Designing a minibinder for a Rothia DUF3263 domain-containing protein

The binder covers a mostly helical surface of this target, where nonpolar side chains lie among polar and charged ones. It has 80 residues and makes its contacts from three helices. All structures and binding effects here come from computation, with nothing measured in the laboratory.

Target sequence: MESEREPTGEVIDAMEQPLSDEDGFEEKTDETREPESDTPTSALTDIEAAIIGLEKRRWKYPGAKEQAIRQQLSLSPIAYYQLLNTMIDTPRVIAVEPALTRRLREHRDNG

Starting binder: QEEEEEEEEEELKKYQLKFYKQRGRVKPYYKEYQKEVAKRTEGLSVKEMIKVFDEVFKKIYEKYPDEIKELVRKIEEEEQ

Computed backbone of the complex, before any changes:
């Protein structure tokens, strides 16, 4: 029955947990650091996630992608591709989308 | 006079777009650009990053204008 969370920067003798779980920051760097599935949300900003979403869509007619870029993201096409091009080489973004970023680099690098 | 500047800005945007979309065709210059933006954009907001991206591209273009123009022109000729 441990549905309780004791977040709190209180005492650590909550007897259970050696490490107050406050996360951990004073963490001692145990190797228990496991990747969480939710980590990606803090790894990508909202605009980065939106750009990746547009790159994963198929576009039904000419100009639909550019329209979505302008209307949904409020970016010019130049700004969109500036950001995308940086994202596909950035290790933080590659870690979230390794297959997509690799395919995009192949398109940009081989033309 | 003002119209010449506007035409130069529009032409610059055309080269800039090709620079990003066909970066393998401009790769030595794109690598220099990439190193510089990585240094200058850490921690910035998206709006600030976009300004840096434009500034860095302009510096690279000013350093290698004829080279970048020629590579972009080749790309455009192949697309026609």
């Amino acid at each position: 029955m441990e549905s309780e969370r004791e977040p709190t920067g209180e005492v650590i003798d909550a007897m259970e947990q050696p490490l107050s779980d406050e996360d951990g920051f004073e963490e001692k760097t145990d190797e228990t650091r496991e990747p969480e599935s939710d980590t990606p949300t803090s790894a990508l900003t909202d605009i980065e996630a939106a750009i990746i979403g547009l790159e994963k869509r198929r576009w039904k007619y000419p100009g639909a992608k550019e329209q979505a870029i302008r209307q949904q993201l409020s970016l010019s096409p130049i700004a969109y591709y500036q950001l995308l091009n940086t994202m596909i080489d950035t290790p933080r973004v590659i870690a979230v989308e390794p297959a997509l970023t690799r395919r995009l680099r192949e398109h940009r690098d081989n033309g | 006079q003002e119209e010449e500047e506007e035409e130069e800005e529009e032409e610059l945007k055309k080269y800039q777009l090709k620079f990003y979309k066909q970066r393998g065709r401009v790769k030595p210059y794109y690598k220099e650009y990439q190193k510089e933006v990585a240094k200058r954009t850490e921690g910035l907001s998206v709006k600030e990053m976009i300004k840096v991206f434009d500034e860095v591209f302009k510096k690279i273009y000013e350093k290698y204008p004829d080279e970048i123009k020629e590579l972009v022109r080749k790309i455009e000729e192949e697309e026609q």

Each round makes substitutions in the binder and compares the result with the current lead, initially the starting design.

1. What do R23A and F53I do to affinity for the target? Prediction: They lower it sharply, leaving no reliable pose. In helix 2, R23 forms salt bridges with target D89 and D109, which alanine cannot make. In helix 3, F53 lies against target Q82, L83 and T86. Either substitution could be responsible, and neither is kept.

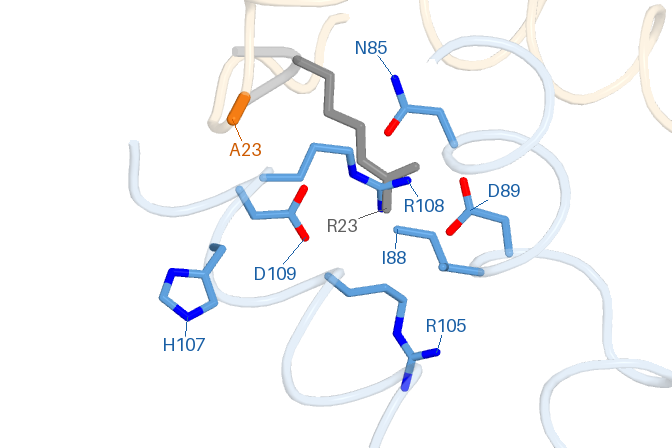
R23A near target D89, R108 and D109, with the old side chain gray, the new one orange and target residues blue. These views use one predicted model apiece and draw its polar contacts as dashes; only those that persist from model to model count as bonds in the text.

2. Would a colleague be correct that Y20A, R23P and A38N together weaken binding? Prediction: No, this variant binds more strongly and becomes the current lead. In helix 1, A20 gives up tyrosine's contacts with target Q82 but touches Y81 and retains the backbone hydrogen bond to N85. P23 loses arginine's salt bridges yet still rests on target R108, while N38 in helix 2 adds a hydrogen bond to target D89. Binder K21 also gains a salt bridge with target E66. No single substitution can be credited.

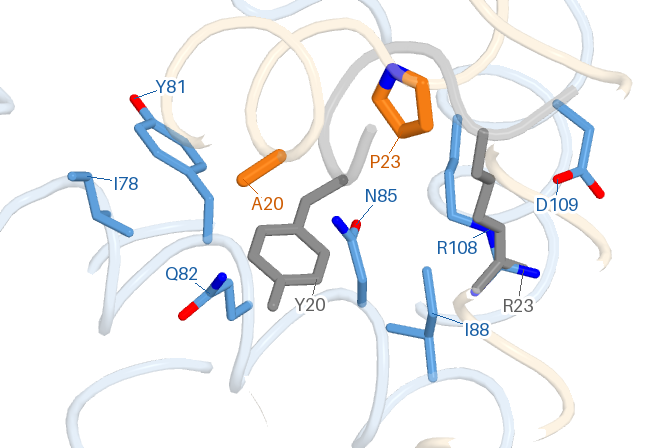
R23P and Y20A beside target Y81, Q82, N85 and R108.

3. Do L17F and N38D strengthen or weaken the complex? Prediction: They do neither, so the lead stands. In helix 1, the larger F17 keeps contact with target I78 and trades P77 for Y81. D38 replaces the hydrogen bond to target D89 with a nearby like charge. That is usually unfavorable, but any cost is small or offset.

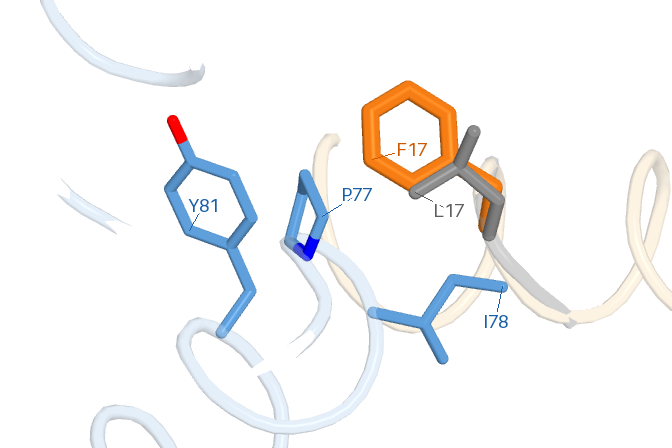
L17F beside target P77, I78 and Y81.

4. Is the interaction likely to be reinforced by F53I alone? Prediction: No, it is severely undermined, and F53 stays. Both side chains touch target Q82 and L83, so the contacts do not explain the drop. Isoleucine branches close to the backbone and may fit this site, or its own helix, less well.

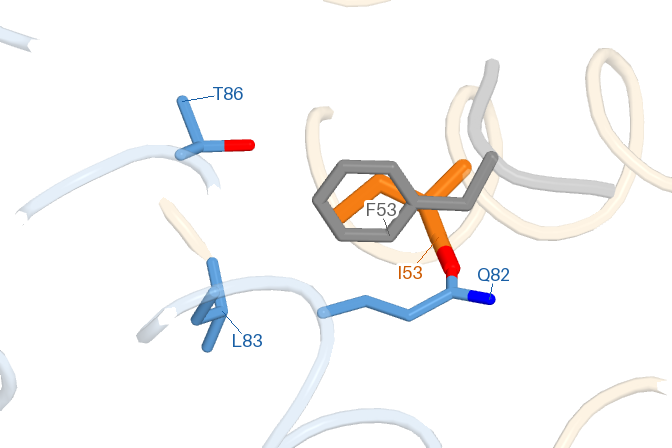
F53I facing target Q82, L83 and T86.

5. Do P23E, G24Q and Y30E compromise binding? Prediction: Yes, badly, and the variant is dropped with no dependable pose. In the lead, all three helix 2 residues engage target R108: P23 by packing, G24 through a backbone hydrogen bond, and Y30 by both packing and hydrogen bonding. Glutamine may crowd the backbone pairing, and the glutamates may be repelled by target D109.

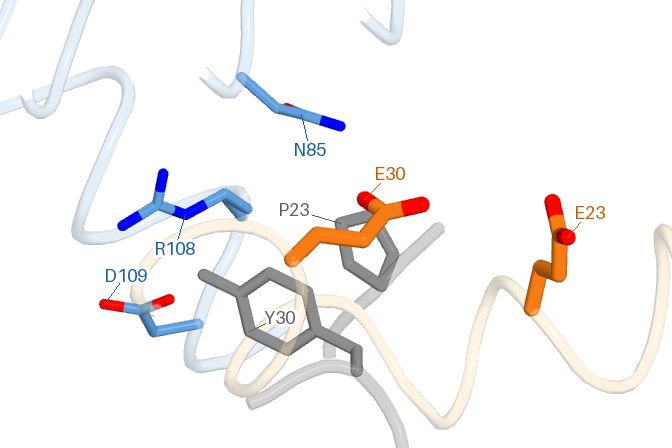
Y30E and P23E near target N85, R108 and D109, with the variant laid onto the earlier pose.

6. Suppose Q16R, P23I and Y33P are introduced: what happens to binding? Prediction: It decreases, and the lead is unchanged. R16 in helix 1 still touches target I78, and I23 reaches N85 as well as R108. P33 loses tyrosine's hydrogen bond to target Q82 and may distort helix 2, since binder Y30 and Q34 also lose contacts. That cause is plausible but not isolated.

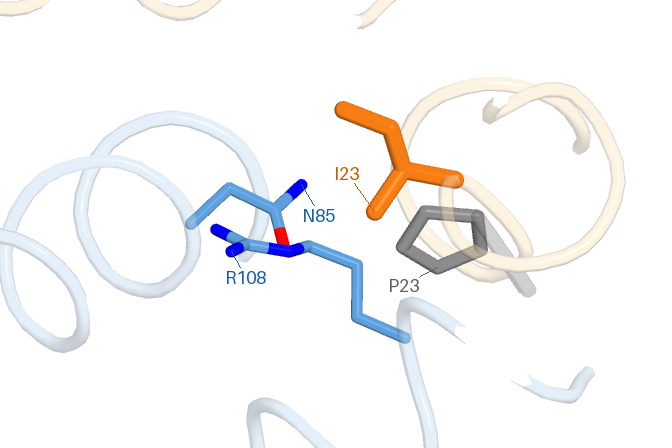
P23I beside target N85 and R108, with the old binder laid onto the new pose.

7. What does K27N do to affinity? Prediction: It leaves it about the same, and K27 stays. This helix 2 lysine donates a hydrogen bond to the backbone of target D109, whereas the shorter asparagine makes no lasting contact. The bond seems dispensable, though new packing by binder K13 and Y30 may compensate.

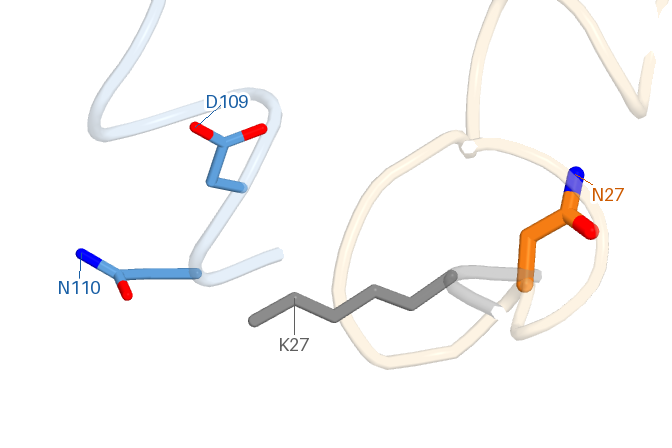
K27N near target D109 and N110.

8. A colleague expects A20L, K21Y and M49Y to bind more poorly than the current lead; is that so? Prediction: Yes, far more poorly, with no trustworthy pose, so the variant is discarded. In the lead, A20 and K21 flank target Y81, K21 pairs with E66, and M49 in helix 3 rests on L83 and T86. Tyrosine cannot keep the salt bridge, and the added bulk at any of the three sites may cause crowding.

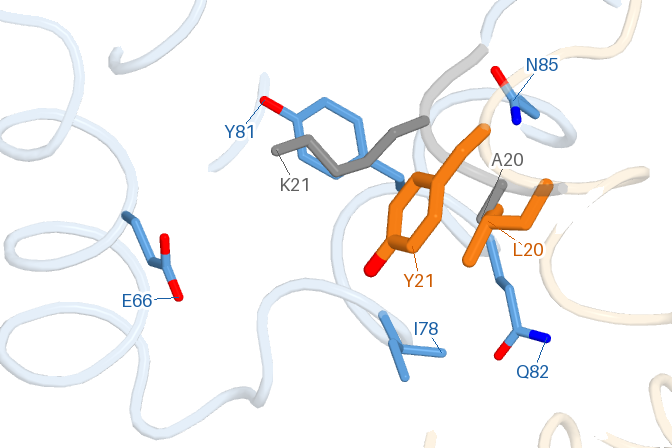
A20L and K21Y near target E66, Y81, Q82 and N85.

9. Does Y33W strengthen or weaken the complex? Prediction: It strengthens it greatly, giving a new lead. Tyrosine's hydrogen bond to target Q82 gives way to tryptophan packing against that residue, and the broader ring probably buries more surface. Nearby, binder Q34 shifts from target N85 and T86 to a hydrogen bond with D89, while N38 loses its own bond to D89.

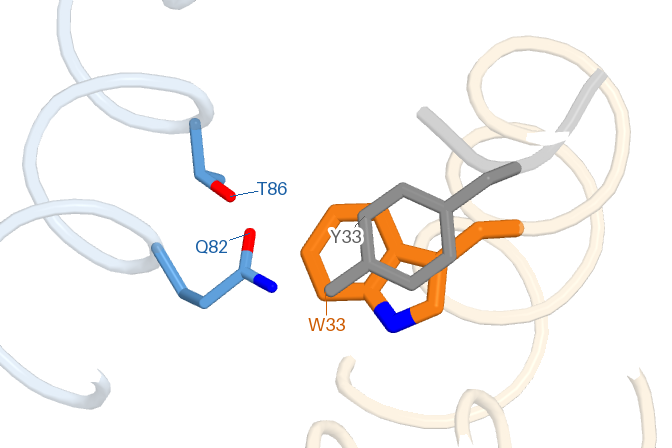
Y33W beside target Q82 and T86.

10. Are L17V and D54N likely to reinforce the interaction? Prediction: No, they undermine it, and neither is kept. L17 now spans target P77, I78 and Y81, while the shorter valine reaches only I78. Position 54 in helix 3 only grazes the target with either side chain. Lost packing at 17 is the likelier cause, though the two substitutions are not separated.

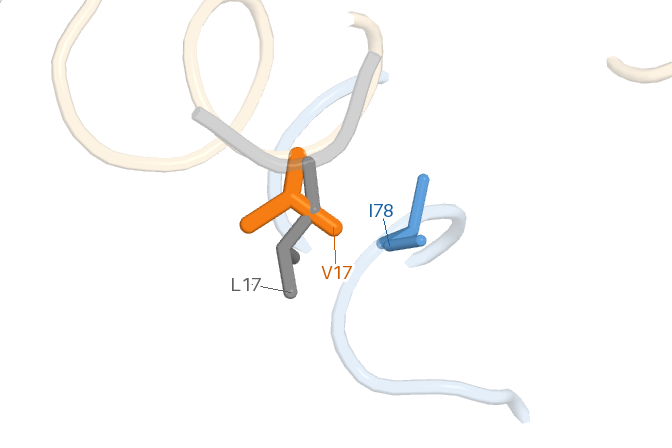
L17V beside target I78, with the old binder laid onto the new pose.

11. Do Y30F and F53M compromise binding? Prediction: No, they strengthen it, and the pair joins the lead. F30 settles against target N85 and R108, which Y30 by now only brushes. M53 keeps target Q82 and L83 and adds T86, perhaps because its flexible chain follows the surface better. Binder I50 gains contact with target L83, and D54 hydrogen-bonds to Q82. The credit belongs to the pair.

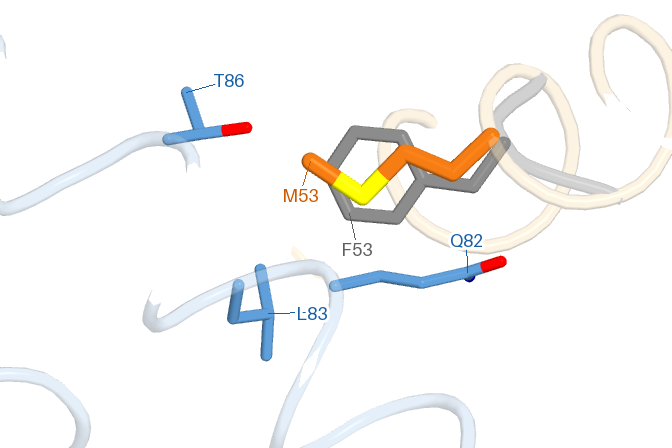
F53M against target Q82, L83 and T86.

12. If A20T is introduced, what happens to binding? Prediction: It falls steeply, so A20 stays. Threonine retains the backbone hydrogen bond to target N85 and even adds packing on Y81 and Q82. The extra contact may amount to crowding, and threonine also suits a helix less well than alanine.

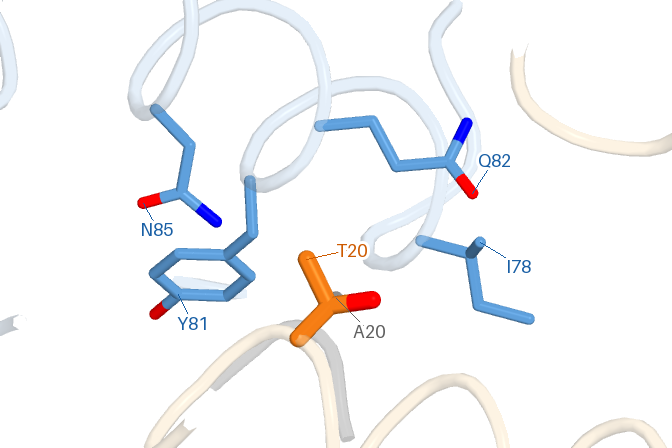
A20T among target I78, Y81, Q82 and N85.

13. What does Q34F do to affinity? Prediction: It lowers it, and Q34 is retained. Glutamine hydrogen-bonds to target D89, whereas phenylalanine only presses against D89 and T86. Covering a carboxylate without giving it a polar partner probably costs more than the packing returns.

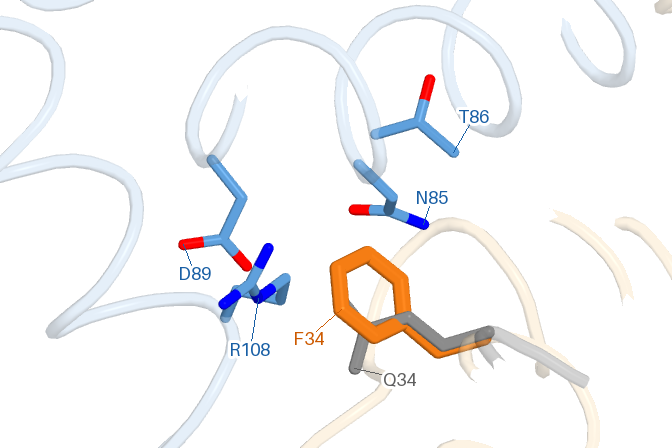
Q34F near target N85, T86 and D89.

14. Is a colleague correct to think that A20Y, W33Y and M53F weaken binding? Prediction: Yes, greatly, and the lead stands. All three restore starting residues. Y20 adds contacts with target I78, Y81 and Q82, F53 touches the same residues as methionine, and Y33 hardly reaches Q82. Binder Q16 and Q34 lose their hydrogen bonds to target Q82 and D89, respectively. Round 9 suggests that losing tryptophan explains at least part of the drop.

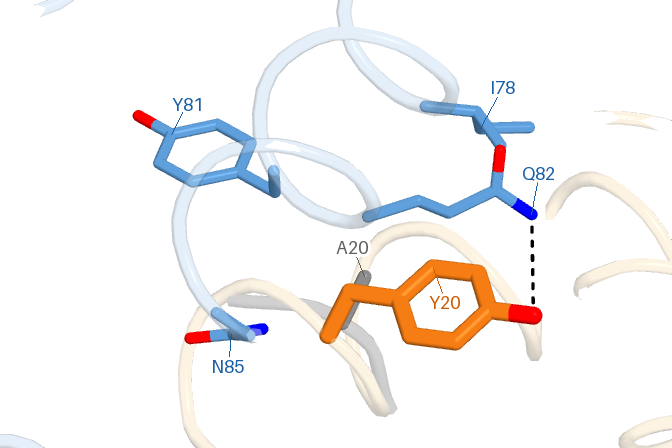
A20Y among target I78, Y81, Q82 and N85.

15. Does P23N strengthen or weaken the complex? Prediction: It weakens it considerably, so proline stays. Both residues lie against target R108, and the contacts offer no clear explanation. Proline's rigid ring may help position the backbone of neighboring G24 for its hydrogen bond to that arginine.

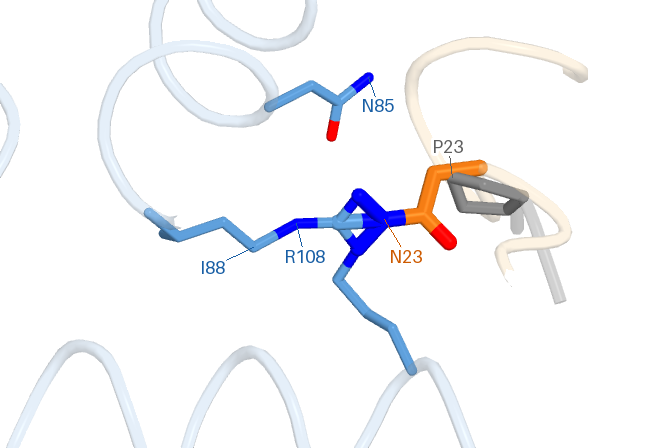
P23N near target N85, I88 and R108.

16. Is the interaction likely to be reinforced by W33T? Prediction: No, it is heavily undermined, and W33 stays. Threonine loses the packing on target Q82 and makes no steady contact. Binder F30 also loses target N85, and Q34 moves from target D89 to N85. A large ring at 33 seems both to cover Q82 and to support its neighbors.

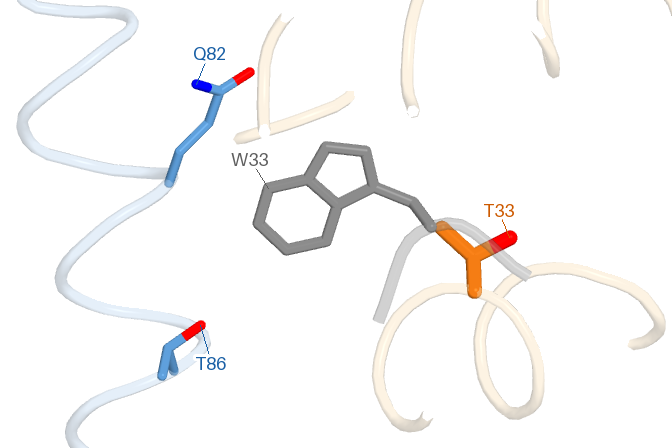
W33T opposite target Q82 and T86.

17. Do Q34E, M53T and F57K compromise binding? Prediction: Yes, severely, with no credible pose, and none is kept. E34 would put a negative charge where glutamine bonds to target D89, and T53 would shorten the side chain covering Q82, L83 and T86. F57 in helix 3 only skims target Q82, so lysine there might instead disturb the binder's fold. The individual effects are unresolved.

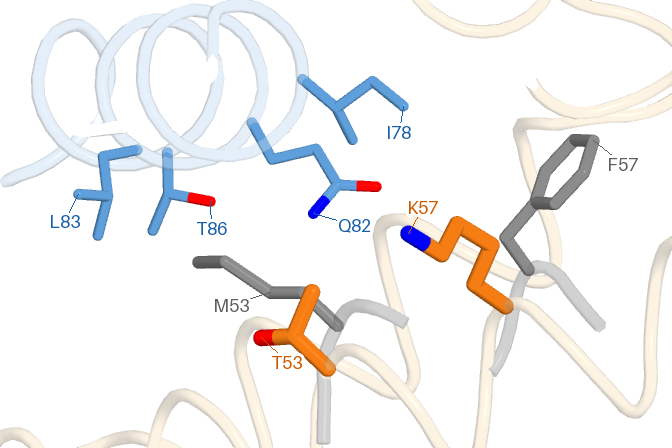
M53T and F57K near target Q82, L83 and T86, with the variant laid onto the earlier pose.

The best design overall is the lead from round 11, carrying Y20A, R23P, Y30F, Y33W, A38N and F53M. Its modelled interface is confident, and it is predicted to bind far more strongly than the starting design.

Final binder: QEEEEEEEEEELKKYQLKFAKQPGRVKPYFKEWQKEVNKRTEGLSVKEMIKVMDEVFKKIYEKYPDEIKELVRKIEEEEQ

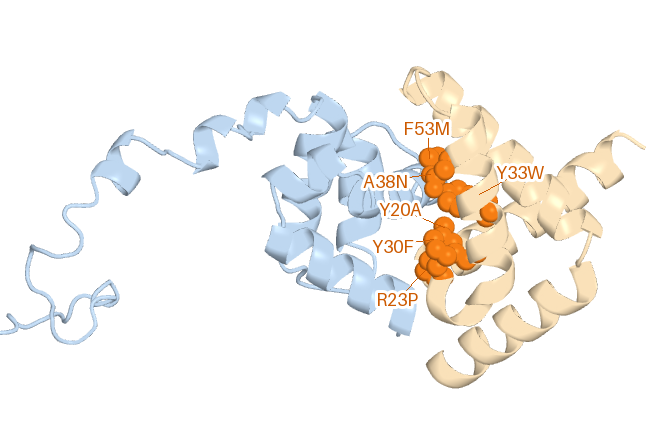
The whole final complex, with the target pale blue, the binder pale orange and side chains that differ from the start as orange spheres.

The predictions favor a binder that closely covers target Q82 and its neighbors. The clearest gain comes from tryptophan at binder position 33. Methionine at 53 and phenylalanine at 30, favored as a pair, cover target L83, T86, N85 and R108. Position 20 does best with small alanine, and 23 with proline, next to the G24 backbone bond to target R108. Position 34 favors a neutral hydrogen-bond donor for target D89. The final model also places K13, Q16 and L17 against target I78, pairs K21 with E66, rests I50 on A79 and L83, and bonds D54 to Q82.

The predictions argue against small residues at 33, threonine at 20, asparagine at 23, phenylalanine at 34 and isoleucine at 53. With less certainty, they also discourage shortening L17 or placing glutamates at 23, 30 and 34, near the target's aspartates. Extra contacts alone are a poor guide, since several variants add them and are still predicted to bind more weakly.